Side-chain swaps in a nanobody against a YbjN domain-containing protein

The target was a YbjN domain-containing protein from a mine drainage metagenome.

Target sequence: MIEEVVRGIEAALDEEWLLHDRDDDEDAFRVSFKSEGARYFAIAYRDDPTFVMIGSGWTLPDDVEFAEAVELANQLNAKKKLAKVAIWEEERDVLFTIETLAATGDEIQQHMERILDVLRDTAQSFFNTLRSDDAS

Starting nanobody, numbered sequentially along the chain: EVQLVESGGGLVQPGGSLRLSCAASGGTSFFNRLGWFRQAPGKEREFVAAINMDSGSPAYADSVKGRFTISADNSKNTAYLQMNSLKPEDTAVYYCAKTRFPDRADWGQGTLVTVSS

In silico complex, binder last:
Amino acid sequence: MIEEVVRGIEAALDEEWLLHDRDDDEDAFRVSFKSEGARYFAIAYRDDPTFVMIGSGWTLPDDVEFAEAVELANQLNAKKKLAKVAIWEEERDVLFTIETLAATGDEIQQHMERILDVLRDTAQSFFNTLRSDDAS
Amino acid sequence: EVQLVESGGGLVQPGGSLRLSCAASGGTSFFNRLGWFRQAPGKEREFVAAINMDSGSPAYADSVKGRFTISADNSKNTAYLQMNSLKPEDTAVYYCAKTRFPDRADWGQGTLVTVSS
């Protein structure tokens, strides 16, 4: 089960010509990779192998108030398909994720380009809006 | 495989200064950030400071703002923590950390800082 999902993830990355580093353990398959200037991860858990998480992590700029960022994250979460935005106050981490169920590696491979596009577009929407608010 | 090596700990008098280093090697992550946490005996590990290695953007716990400064040398993949105006309550083992996945952080071995007369 998980071996098919793992092969599907890696095949999708290979088709997109994305170099990736595996860093998995007994609990999960994990990879990290870069695409178009952003950093990404994918995780599949061995005890729940149909669950796949793919995401991108960023740092909230120093001059952005946490409450403003959370309000924007909530607006995006209410409007965007698939993507979830989460923010940690002390660490100032911003995480964009897509969590999905996949019965086969082929399902992941078929959807990877769209997954990455949605994550990129969501992150762009988030930071472009913050930049506009800062200018006001 | 990620390796994190801390250095710069030691014994210092109250009001003194120390500079910690964290050199990271190996692995990539979903974002490029190094952080410092500390743990005093019998206490939980607590956040101290972090820096985004791409942007240089720092973050600090309230208890250290104005006294500690985090900086980065991207060419060496190294973060530095300048600790000034040290107090006895700053005594702890200081750990460098890198969050490479939302469900896992990688930790250094720690460096002991003792602030005592």

Every structure and every effect on binding below was predicted by computer, and none was measured.

Trial 1 was F31I in CDR1, where the binder's Phe31 had rested against the target's Gly57 and Asp93. When this swap was modeled, the complex was stabilized, and it became the running best. Ile31 kept Gly57 and traded Asp93 for the target's Trp58. A compact, branched side chain may fit this stretch of strand better than a ring.

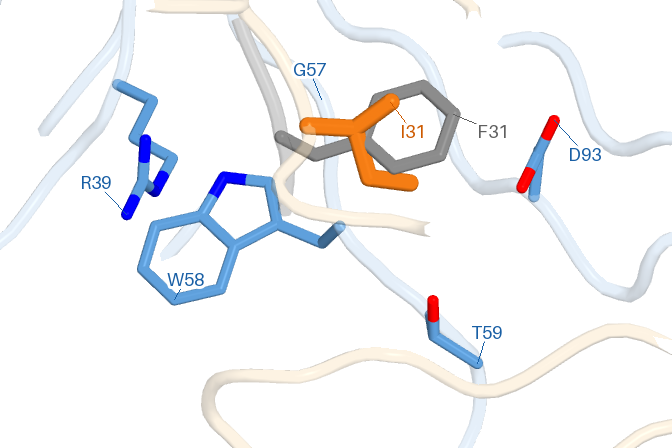
F31I near the target's Gly57, Trp58 and Asp93, with the old side chain gray, the new one orange and target residues blue. These views use one predicted model apiece and draw its polar contacts as dashes; the text counts only contacts that most of the models share.

Trial 2 combined the reversion I31F with P102F in CDR3. Ile31 had touched the target's Gly57 and Trp58, and Pro102 its Phe41 and Ile43. The pair rendered the binder far less potent in the prediction, with no reliable placement on the target. This was simply the starting design plus P102F, so Phe102 probably crowded the patch or disturbed a loop shape held by proline.

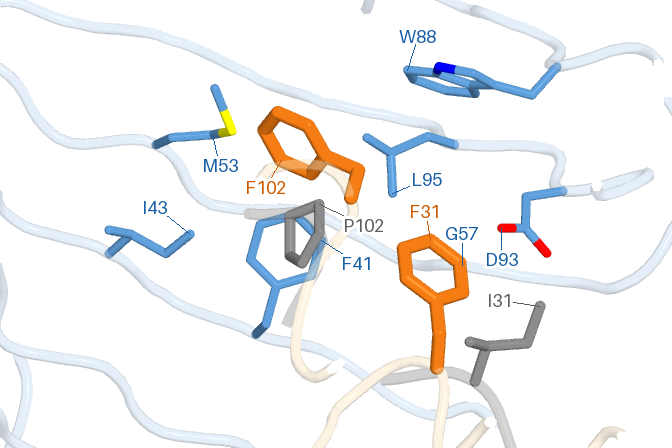
P102F and I31F, with the target's Phe41, Ile43, Gly57 and Leu95.

Trial 3 paired F30E with P102L. Besides Pro102's hydrophobic contacts, this involved the binder's Phe30, which lay against the target's Tyr40, Phe41, Gly57 and Leu95 and made a backbone hydrogen bond to Gly57. With these swaps, the binder was expected to bind far worse, and no credible complex emerged. Burying a carboxylate would be costly, though losing the proline could also explain it.

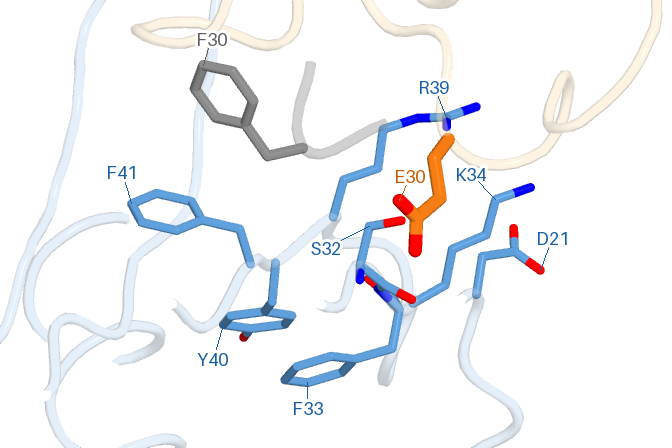
F30E overlaid on the earlier pose, near the target's Arg39, Tyr40 and Phe41.

Trial 4 tried G27R and I31F in CDR1, where Gly27 had grazed the target's Asp21 and Ile31 still met Gly57 and Trp58. Relative to the running best, predicted affinity was lowered. Arg27 only brushed target residues 21 to 23, while the binder's Thr28 lost its hydrogen bonds to Asp21. That loss, the returning ring at 31, or both may have mattered.

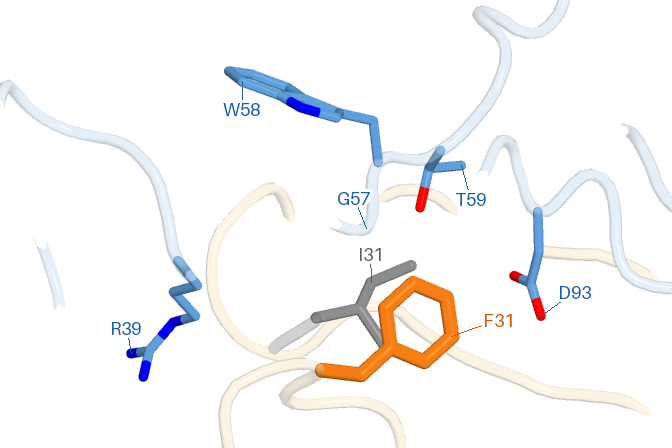
I31F beside the target's Gly57, Trp58 and Asp93.

Trial 5 introduced S57L in CDR2 and F101Y in CDR3. Ser57 had skimmed target residues 59 to 62, while Phe101 lay across the target's Asp23, Arg30, Val31, Ser32 and Phe41. This binder was predicted to bind more avidly than the running best, and both swaps were kept. Leu57 settled against the target's Thr59, Pro61 and Asp62. Tyr101 retained the ring's contacts and added a hydrogen bond to Asp23. Either the fuller packing or the new hydroxyl could have helped.

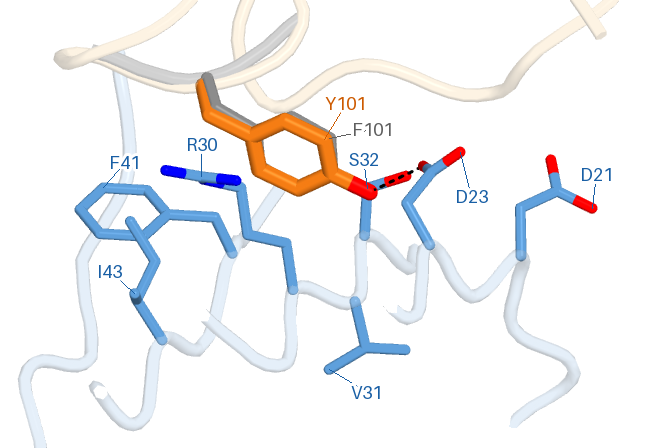
F101Y among the target's Asp23, Arg30, Ser32 and Phe41.

Trial 6 made T28E, M53W and A105Y. The binder's Thr28 had hydrogen-bonded to the target's Asp21 and Ser32, whereas Met53 in CDR2 and Ala105 in CDR3 had no lasting contacts. When the three were modeled, the complex was destabilized. Glu28 formed salt bridges with the target's Lys34 and Arg39, but threonine's side-chain bond to Asp21 went, as did Tyr101's bond to Asp23. Trp53 found no partner and Tyr105 just reached the target's Glu91. No single swap could be blamed.

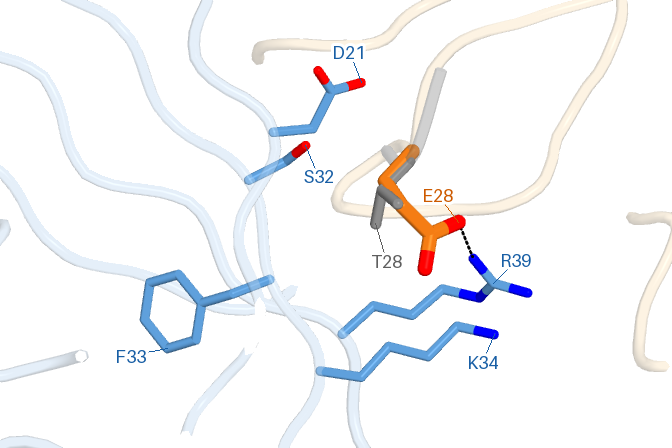
T28E with the target's Asp21, Ser32, Lys34 and Arg39.

Trial 7 repeated only M53W and A105Y, at the two binder positions without steady contacts. They rendered the binder less potent in the model, so T28E was not needed for a decline. The new rings again contributed almost no contact, and Thr28 lost some packing against the target's Asp21. The contacts did little to explain this result.

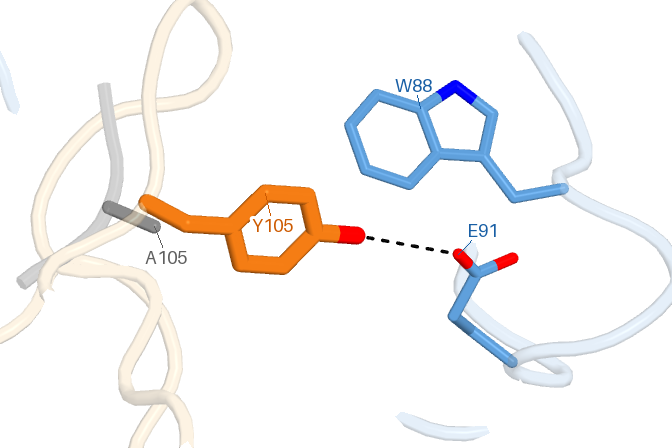
A105Y near the target's Trp88 and Glu91.

Trial 8 brought together L57Y, P58I and R104I. The binder's Leu57 had covered the target's Thr59, Pro61 and Asp62, and Pro58 lightly touched Asp62 and Arg92. Arg104 in CDR3 had formed salt bridges with the target's Asp23 and Asp25. With these swaps, binding was predicted to be far worse. The binder shifted, Tyr57 met Thr59 and Arg92, and neither isoleucine held a contact. Removing a positive charge from beside two aspartates was one plausible cause.

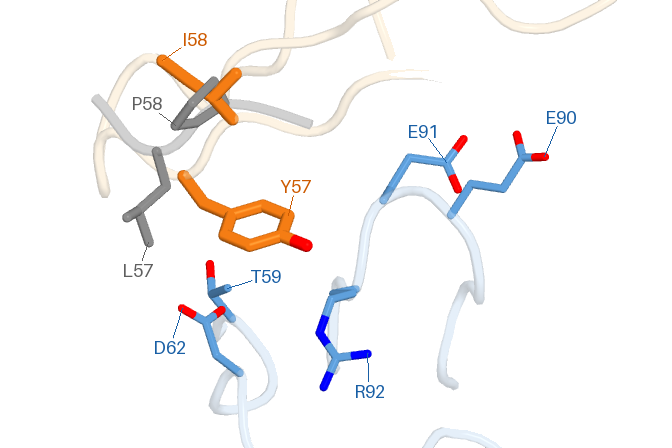
L57Y and P58I near the target's Thr59, Asp62 and Arg92, with the old binder overlaid on the new pose.

Trial 9 tested G27R, S29Q and L57F. The binder's Gly27 had sat at the edge of the target's Asp21, Ser29 made a backbone hydrogen bond to Arg39, and Leu57 lay on Thr59, Pro61 and Asp62. Computed affinity fell far below the running best. Arg27 paired with Asp21, but Gln29 and Phe57 made only glancing contacts, and Phe30 moved toward target residues 19 to 21. The new salt bridge apparently could not compensate for a displaced CDR1.

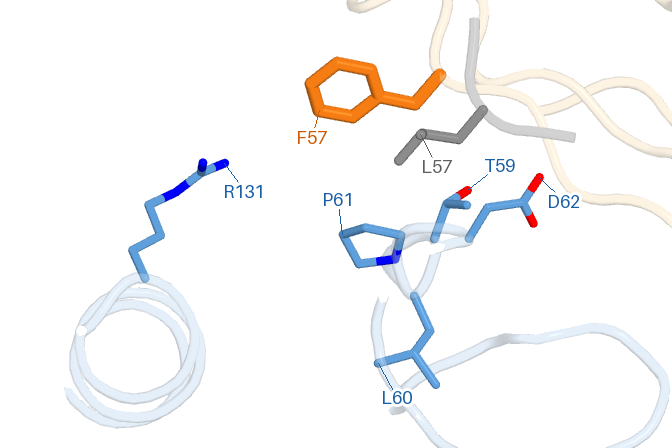
L57F with the target's Thr59, Pro61, Asp62 and Arg131.

Trial 10 was F30L with R33W, both in CDR1. Phe30 had occupied the target's Tyr40, Phe41 and Leu95 patch, and Arg33 had a salt bridge to its Asp93. This binder was expected to bind far less avidly, and could not be docked convincingly. Either shrinking the hydrophobic anchor or removing the charge might have been responsible.

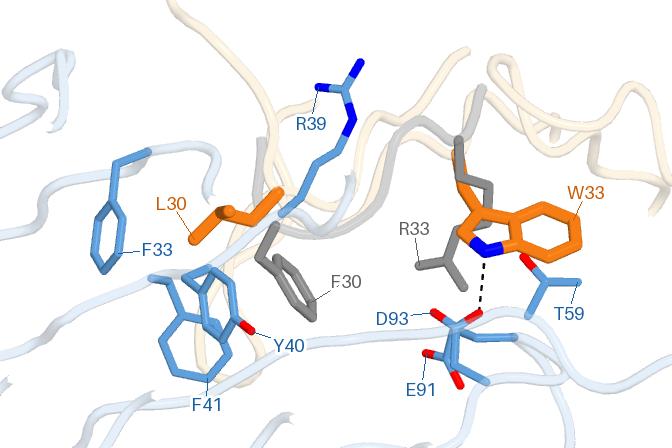
F30L and R33W, with the target's Tyr40, Phe41, Glu91 and Asp93.

Trial 11 took R33W alone, replacing the binder's partner for the target's Asp93. When it was modeled, the complex was greatly destabilized. Trp33 leaned on the target's Glu91 and hydrogen-bonded to Asp93, while Thr28 lost its hold on Asp21. A bulky, neutral ring seemed a poor substitute for a positive charge at this acidic spot. It also meant that F30L could not be judged from the previous trial.

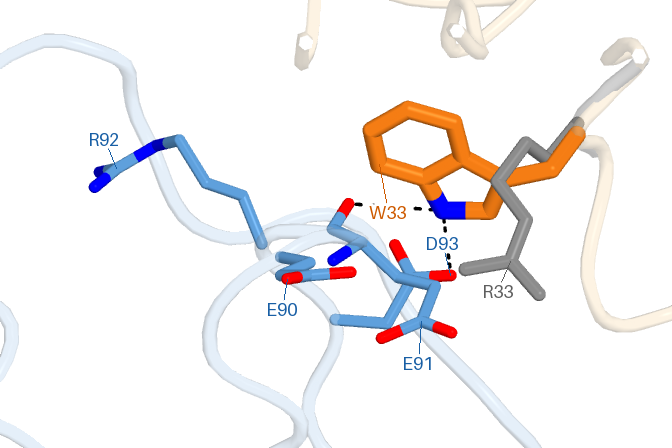
R33W beside the target's Glu91 and Asp93, with the old binder overlaid on the new pose.

Trial 12 combined F30T with D54G in CDR2. Phe30 had filled its hydrophobic patch, and Asp54 had a salt bridge to the target's Arg39. The swaps rendered the binder far less potent by prediction. In a shifted pose, Thr30 touched only the target's Ser32, and Gly54 hardly reached Arg39. Two likely anchors disappeared together, so their shares remained unknown.

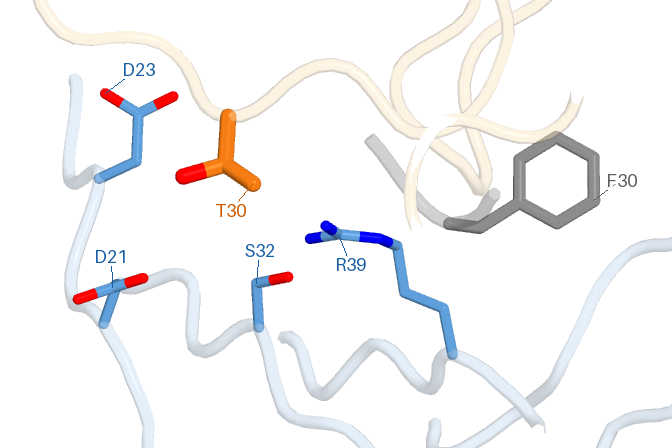
F30T near the target's Ser32 and Arg39, with the old binder overlaid on the new pose.

Trial 13 made S29R and R104V. The binder's Ser29 had bonded through its backbone to the target's Arg39, and Arg104 had paired with Asp23 and Asp25. With both swaps, modeled binding was far worse. Arg29 turned to the target's Asp21, Val104 made no steady contact, and Phe30 again slid toward target residues 19 to 21. As in trial 9, an added CDR1 arginine may have drawn the loop out of place, though the lost charge at 104 could also account for the decline.

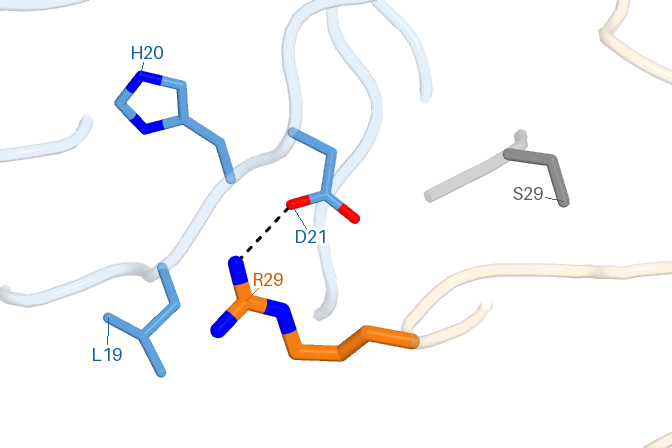
S29R by the target's Leu19, His20 and Asp21, with the old binder overlaid on the new pose.

Trial 14 changed CDR1 with T28E, S29G and R33K. Thr28 had hydrogen-bonded to the target's Asp21 and Ser32, Ser29 to Arg39, and Arg33 had paired with Asp93. Predicted affinity was raised, making this the running best. Glu28 formed salt bridges with the target's Lys34 and Arg39, and Lys33 kept Asp93 while bonding to the Glu91 backbone. Gly29 made little contact, and Tyr101's bond to Asp23 lapsed. Glycine's flexibility may have helped the charges align, but none of these swaps was tested alone.

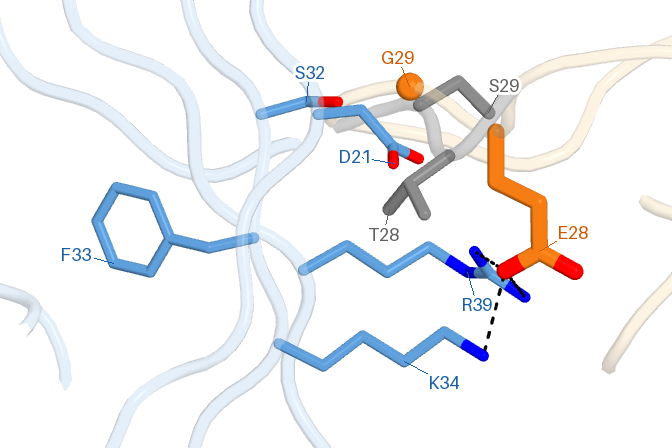
T28E and S29G with the target's Ser32, Lys34 and Arg39.

Trial 15 tried D54W, R100H and D103L. The binder's Asp54 had paired with the target's Arg39, and in CDR3, Arg100 had paired with Asp23 and Asp103 with Arg30. Asp103 also hydrogen-bonded to the target's Tyr45. This binder was predicted to bind far less avidly, with no dependable pose. Giving up three salt bridges at once was probably too much.

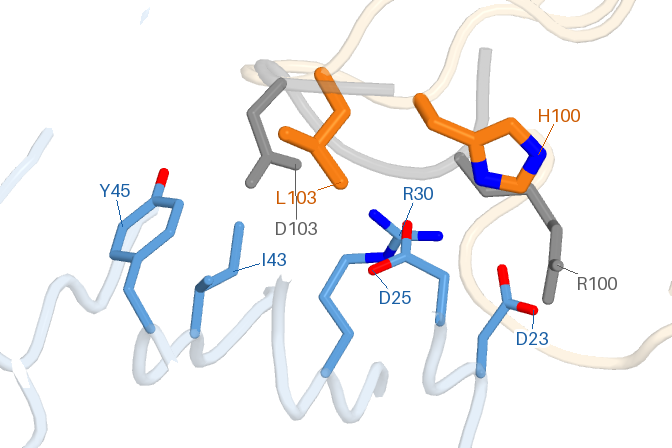
D103L and R100H near the target's Asp23, Arg30 and Tyr45.

Trial 16 introduced N52S, R100K and A105Y. The binder's Asn52 in CDR2 had hydrogen-bonded to the target's Thr59, Arg100 had paired with Asp23, and Ala105 had no steady partner. When these were modeled, the complex was stabilized, and all three were kept. Lys100 bridged the target's Asp21 and Asp23, and Tyr101 bonded to Asp23 and the Asp21 backbone, although Arg104 let go of Asp23. Ser52 and Tyr105 made only faint contacts. The reorganized CDR3 network was a plausible, but not isolated, source of the gain.

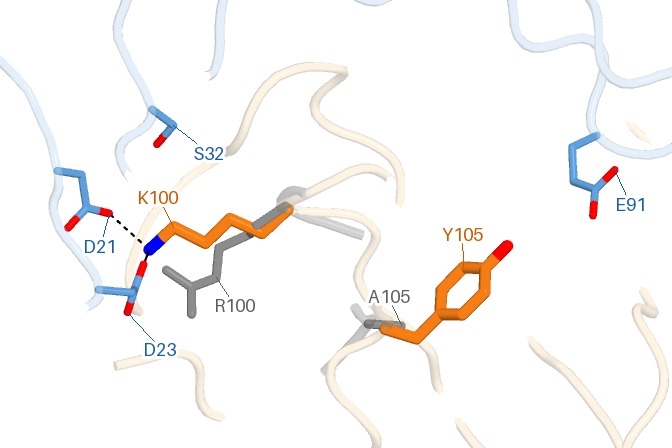
R100K and A105Y with the target's Asp21, Asp23 and Glu91.

That design was the overall best, with a confidently modeled interface and far better predicted binding than the start. It carried T28E, S29G, F31I, R33K, N52S, S57L, R100K, F101Y and A105Y.

Final sequence: EVQLVESGGGLVQPGGSLRLSCAASGGEGFINKLGWFRQAPGKEREFVAAISMDSGLPAYADSVKGRFTISADNSKNTAYLQMNSLKPEDTAVYYCAKTKYPDRYDWGQGTLVTVSS

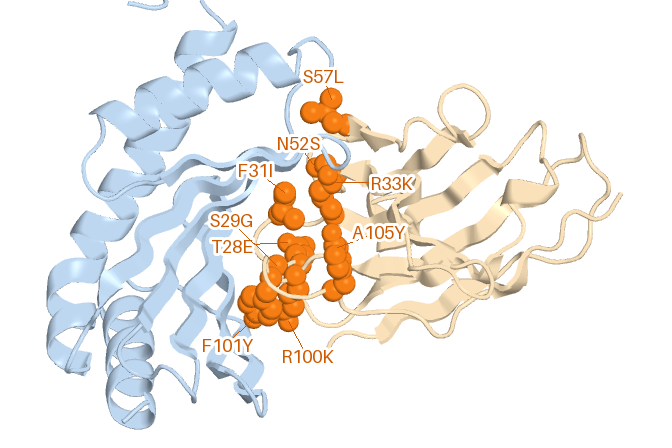
The final complex, with the target pale blue, the binder pale orange and the changed side chains as orange spheres.

Overall, the predictions favored a hydrophobic center on the target's strands, built from the binder's Phe30 and Pro102 around the target's Phe41 and Leu95. Beside it, they favored isoleucine at binder position 31, tyrosine at 101 and leucine at 57. Around that center they favored matched charges: positive side chains at binder positions 33, 100 and 104 for the target's Asp93, Asp21, Asp23 and Asp25, and acidic ones at 28, 54 and 103 for its Lys34, Arg39 and Arg30.

The clearest swaps to avoid were tryptophan at binder position 33 and phenylalanine at 102. Variants that replaced Phe30, neutralized the charged positions, put an aromatic ring at 57 or added arginine at 27 or 29 also fared poorly in the predictions, though always alongside other swaps.